The target is the dATP/dGTP diphosphohydrolase N-terminal domain-containing protein from Selenomonas.

Target sequence: MEQQKYPQDEEQNEYRYISASWLDEIAKGLTKGAAKHPGETWRTIPSDEHLSRAMRHINLYRLGDRSEPHIINASMRLMMAFCTTRNEEVMDMLGLSYEEAESK

Starting binder sequence: MPERELSPEEESLVEMYYRAFRAAGSDSEYGRMSLEELKRLVRRDPQALDRIGDEAVRAVAAAR

Structure prediction before any mutation:
């Protein structure tokens, strides 16, 4: 009898649980940023700076500021922090700082 | 078809990930590639940068 593999035998990440409109808004924001800052300069900014900027957007939203899409901007910054945290782990192994990597 | 050029940020990150693979002694798919091979992947697909970076972190973690 052939053994059937079920998804529960390994962890499944279902994209349907993620708001599609939220992803679309993030994509729009990233596209605007790429037009303004070619080369995706956020990729080399320290994760703590992205976290600080995300906090700023959260605070502005809570203060009632609706002049910018602060929830989306915070979301983008948290995505950026996630991506750049991996770089800091690699830099630790290589003995680099952001200043040394930039000046290289 | 003209090939897009890597941005300075993309080149810096690919080089850093390459150095991480060498330092970790990685034998993963990306870890076996030359620097130029990794650059070609990112030229063709900018999202390859995230996949290469994820593998570099795994290589560093495995080396500890």
């Amino acid at each position: 009898m052939e053994q059937q593999k079920y998804p529960q035998d390994e962890e499944q990440n279902e994209y349907r649980y993620i708001s599609a409109s939220w992803l679309d808004e993030i994509a729009k924001g990233l596209t605007k940023g790429a037009a303004k800052h070619p080369g995706e300069t956020w990729r080399t900014i320290p994760s703590d700076e992205h976290l600080s900027r995300a906090m700023r957007h959260i605070n502005l939203y809570r203060l009632g500021d609706r002049s910018e899409p602060h929830i989306i901007n915070a979301s983008m910054r948290l995505m950026m922090a996630f991506c750049t945290t991996r770089n800091e782990e690699v830099m630790d192994m290589l003995g680099l700082s952001y200043e040394e990597a930039e000046s290289k | 078809m003209p090939e897009r050029e890597l941005s300075p940020e993309e080149e810096s990150l690919v080089e850093m990930y390459y150095r991480a693979f060498r330092a970790a002694g990685s034998d993963s798919e990306y870890g076996r590639m030359s620097l130029e091979e990794l650059k070609r992947l990112v030229r063709r697909d900018p999202q390859a940068l995230d996949r290469i970076g994820d593998e570099a972190v795994r290589a560093v973690a495995a080396a500890r």

All structures and binding outcomes described here were computed, and none was measured in an experiment.

The first step combined Y17N, A24R and D50Y in the binder. Tyr17, on helix 1, had hydrogen-bonded to target Asn87, and Ala24 had grazed target Met93. Asp50, on helix 3, had formed salt bridges with target Arg43 and Arg86. The variant underperformed the starting design in silico and was dropped. It could not be placed reliably on the target. Shortening Tyr17 or removing the charge of Asp50 may have cost a polar anchor, but the mutations were not tested separately.

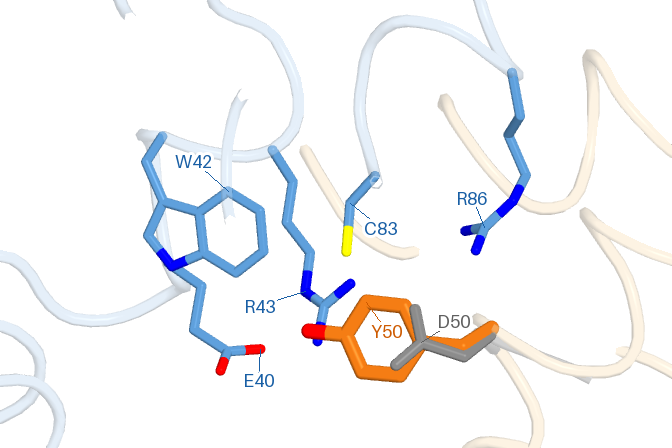
D50Y overlaid on the earlier pose near target Arg43 and Arg86, with the old side chain gray, the new one orange and target residues blue. The close-ups each come from a single predicted structure, whose polar contacts are dashed; the text counts only contacts that most of the models share.

Next came E9P, S12V and E15R, all on helix 1. Glu9 had rested against target Thr41 and Thr44, Ser12 had no consistent partner, and Glu15 had brushed target Lys104. Predicted binding was stronger, and this became the baseline. Pro9 lay against target Gly39 and Arg43, Val12 met Ala101 and Glu102, and Arg15 hydrogen-bonded to the Lys104 backbone. The binder lost its salt bridges from Asp50 to Arg43 and from Asp54 to Arg86. Added nonpolar contact and less negative charge near the target's glutamates may have compensated, though no single mutation could be credited.

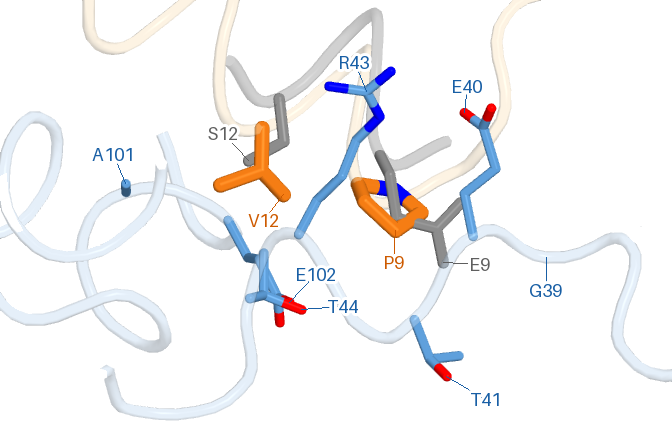
E9P and S12V with target Gly39, Thr41, Arg43, Thr44, Ala101 and Glu102.

P9D, V12R and M16R then changed Pro9 and Val12, with the contacts just described, and Met16, which had lain against target Asn87, Val90 and Met91. Predicted binding was far weaker, so the baseline stayed. No dependable bound structure emerged. Each mutation put a charge where a nonpolar side chain had touched the target, and the cost of stripping water from those charges was a plausible cause.

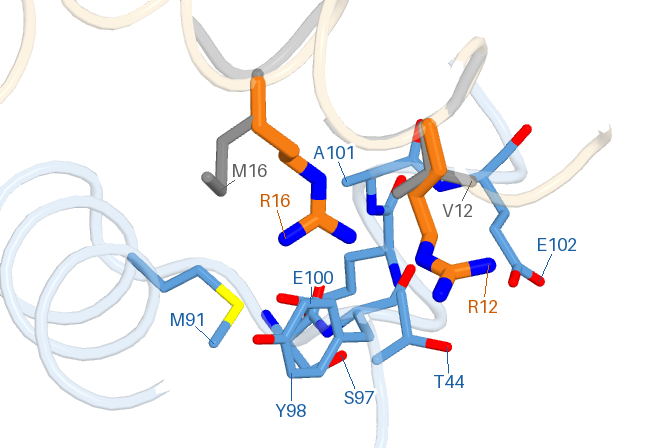
M16R and V12R overlaid on the earlier pose near target Met91, Tyr98, Ala101 and Glu102.

M16L alone altered the same contact with target Asn87, Val90 and Met91. It underperformed the baseline by a wide margin in silico and was set aside. The binding mode became uncertain. Leucine is hydrophobic like methionine, but shorter and branched, so it may have fitted poorly in this version of the interface.

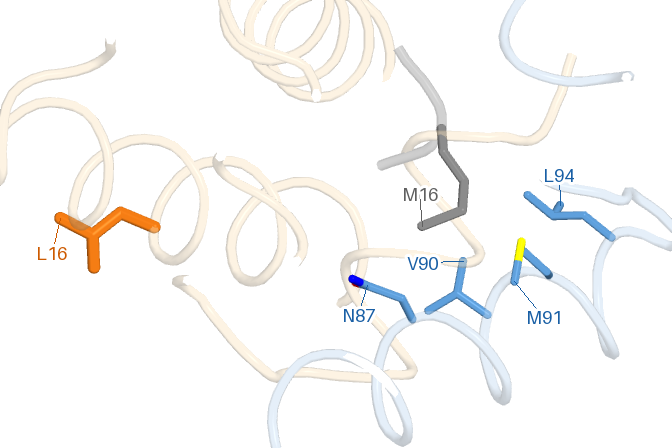
M16L overlaid on the earlier pose beside target Asn87, Val90, Met91 and Leu94.

The following step made P9Q, R19V and V60Y. Pro9 had touched target Gly39 and Arg43, Arg19 had hydrogen-bonded to the target's Lys104 backbone, and Val60, on helix 3, had sat against target Val90 and Met93. The combination was rejected, with much weaker predicted binding. No credible complex was modelled. Losing the proline, losing the hydrogen bond or crowding position 60 could each have contributed.

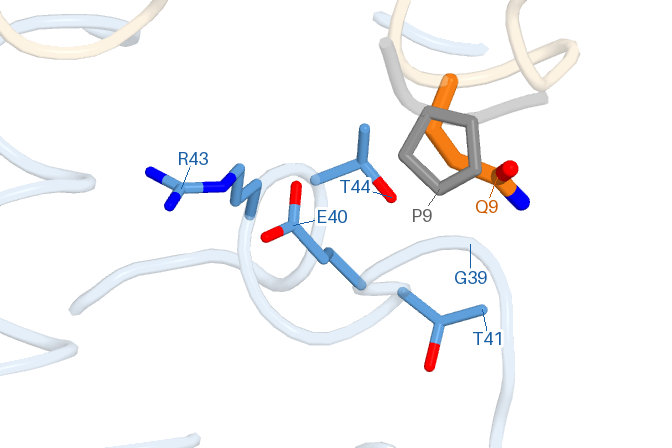
P9Q near target Gly39, Glu40, Thr41, Arg43 and Thr44.

R15N shortened the binder arginine that had leaned on target Lys104 and hydrogen-bonded to its backbone. Predicted binding was essentially unchanged, and the baseline kept Arg15. Asn15 found no lasting partner, which suggested that the hydrogen bond had contributed little.

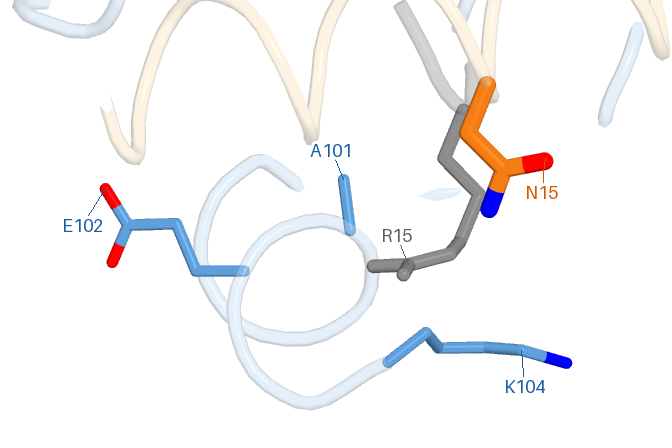
R15N beside target Ala101, Glu102 and Lys104.

With P9N, only the proline against target Gly39 and Arg43 was replaced. In silico, the variant underperformed severely and was discarded. Its position on the target was unresolved. Proline's rigid, nonpolar ring may both have steadied the early part of helix 1 and fitted the target surface, neither of which asparagine would do as well.

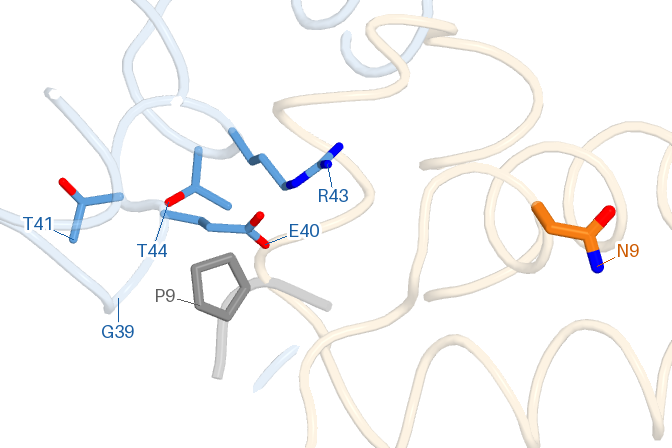
P9N overlaid on the earlier pose near target Gly39, Thr41 and Arg43.

G53A added a methyl group on helix 3, where Gly53 had made only glancing contact with target Arg86. This design outperformed the baseline in silico and replaced it. Ala53 rested against Arg86. Alanine also favors a helix more than glycine does, so the gain may have come from a steadier backbone as well as closer packing.

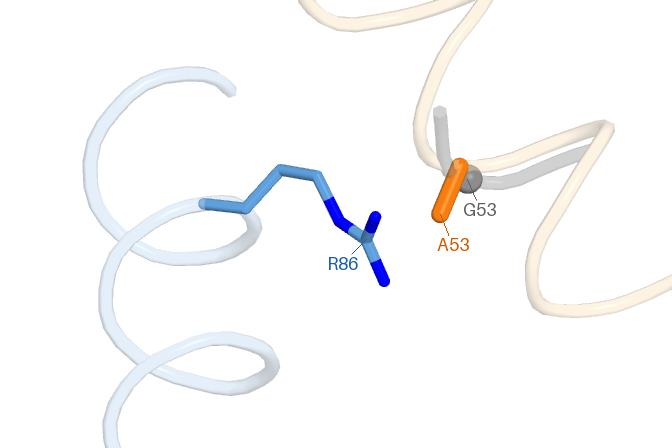
G53A next to target Arg86.

R64L changed the binder's C-terminal residue, which had lain against target Met93. Predicted binding fell sharply, and Arg64 was retained. The variant had no trustworthy placement. The old contact did not explain this, since leucine would ordinarily suit a methionine neighbor.

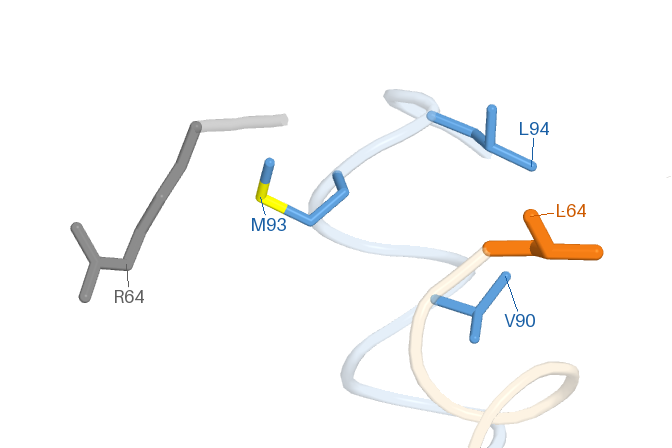
R64L overlaid on the earlier pose near target Val90, Met93 and Leu94.

In the current baseline, Arg15 only skimmed target Ala101 and Ser103, and the next mutation was R15Y. The two designs performed about equally in silico, so the baseline stood. Tyr15 lay against target Ala101 and Lys104. Binder Met16 traded Asn87 and Val90 for Tyr98 and Arg19 reached Leu94, while Ala53 left Arg86. These gains and losses may have cancelled.

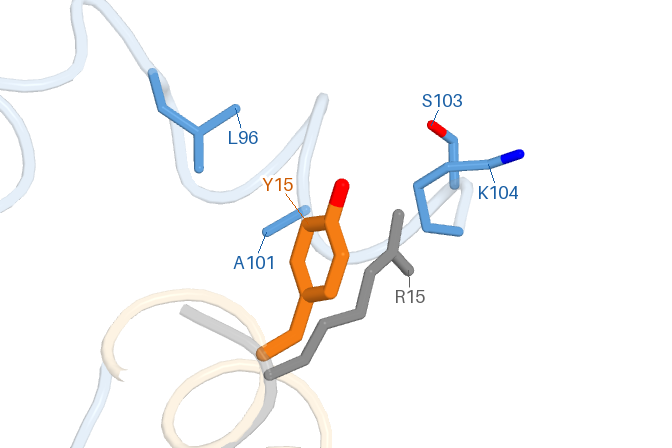
R15Y with target Leu96, Ala101, Ser103 and Lys104.

V57A trimmed a helix 3 valine that had contacted target Arg86, Glu89 and Val90. Stronger predicted binding made this the new baseline. Ala57 kept only Arg86, and binder Ala53 lost its packing on that residue. The reduced contact did not explain the gain, although alanine's greater helix preference or relief of crowding might have.

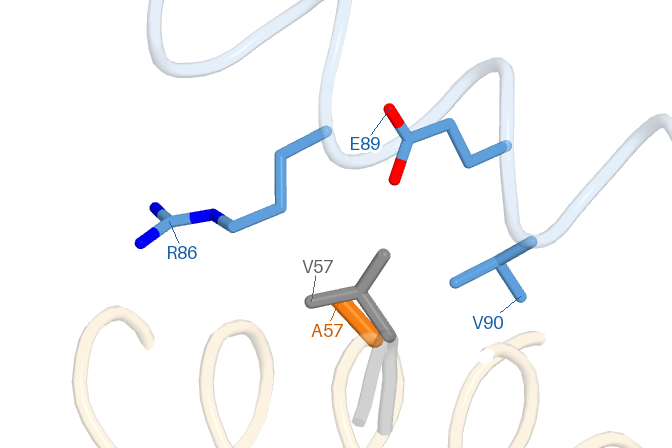
V57A beside target Arg86, Glu89 and Val90.

A24L, D50S and A53L were then tried together. Ala24 had been just within reach of target Met93, Asp50 had formed a salt bridge with target Arg86, and Ala53 had grazed Arg86 and Asn87. Predicted binding was far weaker, and none was kept. Leu24 packed against Met93 and Leu53 against Arg86 and Asn87, while Ser50 merely brushed Arg43. Binder Asp54 took over the salt bridge to Arg86, and Pro9 lost Arg43. Extra bulk may have shifted the helices unfavorably, or the loss of Asp50 may have mattered more.

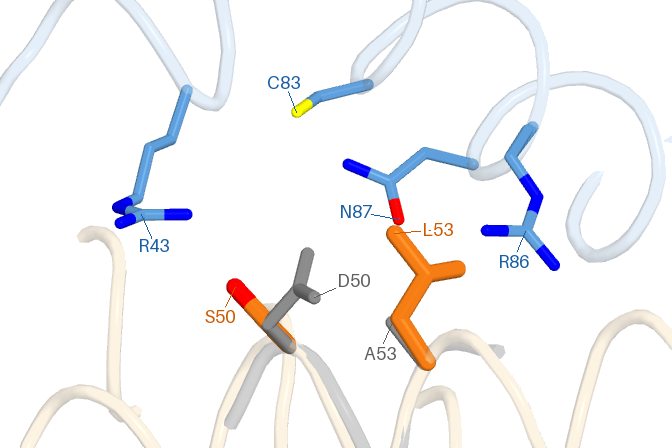
A53L and D50S with target Arg43, Cys83, Arg86 and Asn87.

L13E put an acid on helix 1 where Leu13 had packed against target Arg43 and Thr44. It underperformed in silico, leaving the baseline in place. Glu13 gained a salt bridge with Arg43 and a hydrogen bond to target Asn87, but binder Leu49 lost contact with Arg43. The new polar bonds probably did not repay the cost of partly burying a charge in place of leucine.

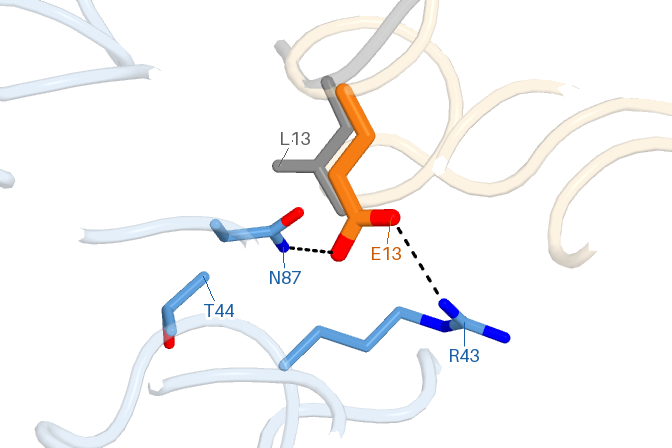
L13E among target Arg43, Thr44 and Asn87.

Another step combined P9I, V12E and M16L. Pro9 had contacted the target at Gly39 and Arg43, Val12 at Ala101 and Glu102, and Met16 at Asn87, Val90 and Met91. The variant underperformed heavily in silico and was not carried forward. No convincing binding mode was found. The proline was gone again, and Glu12 may have been repelled by target Glu102.

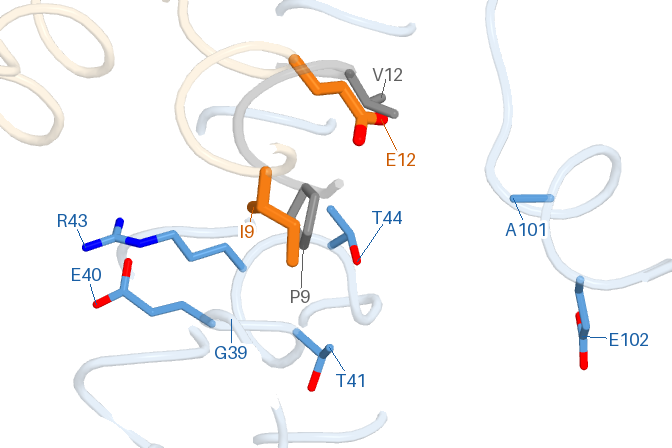
P9I and V12E near target Gly39, Arg43, Ala101 and Glu102.

M16L was then made alone on the baseline that now carried Ala53 and Ala57, with Met16 still against target Asn87, Val90 and Met91. Predicted binding was stronger, and Leu16 joined the baseline. It packed against target Val90, Met91 and Ala101. Binder Val12 and Leu13 both reached target Tyr98, and Arg19 hydrogen-bonded to the Ala101 backbone. Since the same mutation had fared badly before G53A and V57A, those changes may have let the binder settle in a way that suited leucine. The result also pointed to P9I, V12E or both as the trouble in the preceding step.

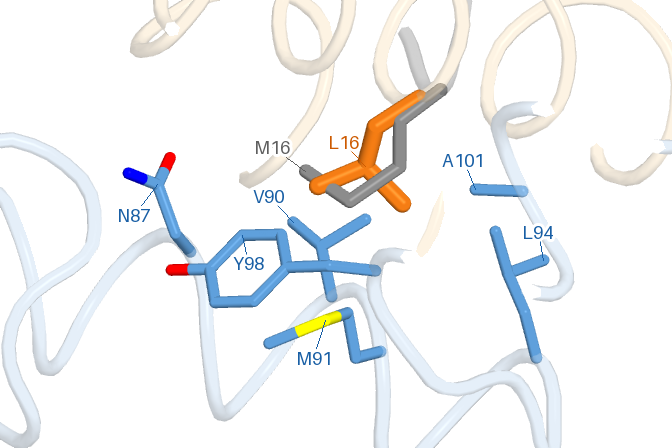
M16L with target Asn87, Val90, Met91, Tyr98 and Ala101.

R15Y, R19L and D50E followed. Arg15 had touched target Glu102, and Asp50 had paired with target Arg86. Arg19 had stretched along target Leu96, Ala101 and Lys104, hydrogen-bonding to the Ala101 backbone. Predicted binding weakened, and the baseline was kept. Tyr15 met Ala101 and Lys104, Glu50 preserved the salt bridge, and Leu19 contacted only target Leu94. Binder Pro9 lost Arg43 and Leu13 lost Tyr98. With R15Y neutral earlier and the charge at position 50 conserved, R19L was a reasonable but unproven suspect.

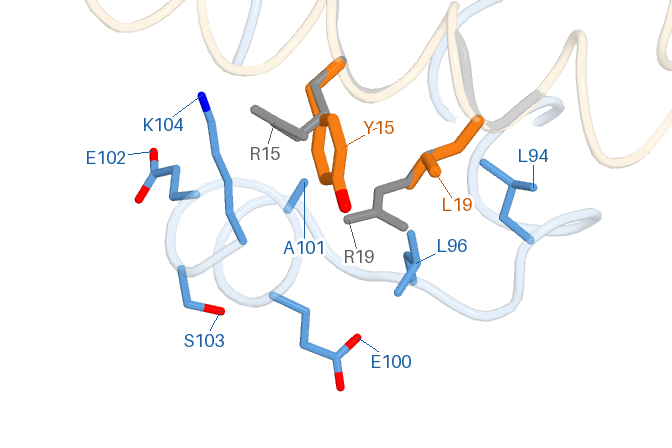
R19L and R15Y near target Leu94, Leu96, Ala101, Glu102 and Lys104.

L13Y enlarged the binder leucine that now lay against target Arg43, Asn87 and Tyr98. The variant underperformed badly in silico and was dropped. Tyr13 kept Arg43 and Asn87 and hydrogen-bonded to the Arg43 backbone, but lost Tyr98. Binder Leu16 and Arg19 also lost their packing and hydrogen bond, respectively, with Ala101. As with glutamate, a new polar bond apparently could not replace leucine's fit, and the ring may have displaced helix 1.

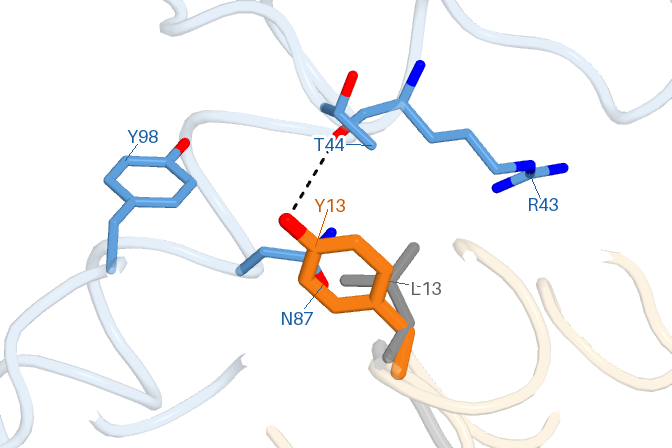
L13Y among target Arg43, Thr44, Asn87 and Tyr98.

The best design carried E9P, S12V, E15R, M16L, G53A and V57A. It far outperformed the starting design in silico, and its interface was predicted with confidence.

Final binder sequence: MPERELSPPEEVLVRLYYRAFRAAGSDSEYGRMSLEELKRLVRRDPQALDRIADEAARAVAAAR

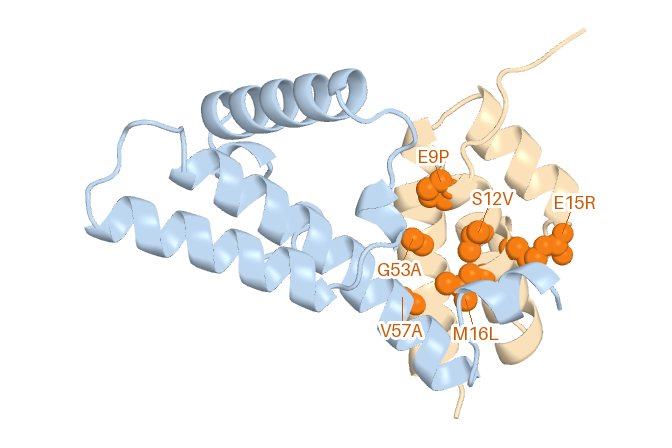
The final complex, with the target pale blue, the binder pale orange and side chains that differ from the start as orange spheres.

For this target, the predictions favored a largely nonpolar face on binder helix 1. That meant proline at 9 against target Gly39 and Arg43, valine at 12 against Tyr98 and Glu102, and leucine at 13 against Arg43, Asn87 and Tyr98. Leucine at 16 suited target Val90, Met91 and Ala101, but only once helix 3 carried its new alanines. Binder Tyr17 and Arg19 supplied hydrogen bonds to target Asn87 and the Ala101 backbone, though neither was tested alone. Position 15 tolerated arginine, asparagine or tyrosine.

On helix 3, the predictions favored alanines at 53 and 57 near target Arg86. The best design also kept an acid at 50 paired with Arg86, Leu49 against target Arg43, and Val60 against target Val90 and Met93. The predictions argued against replacing binder Pro9 or Arg64, and against a charge or aromatic ring at 13. Less certainly, because those mutations came in groups, they disfavored charges at 12 and 16 and bulk at 53 and 60.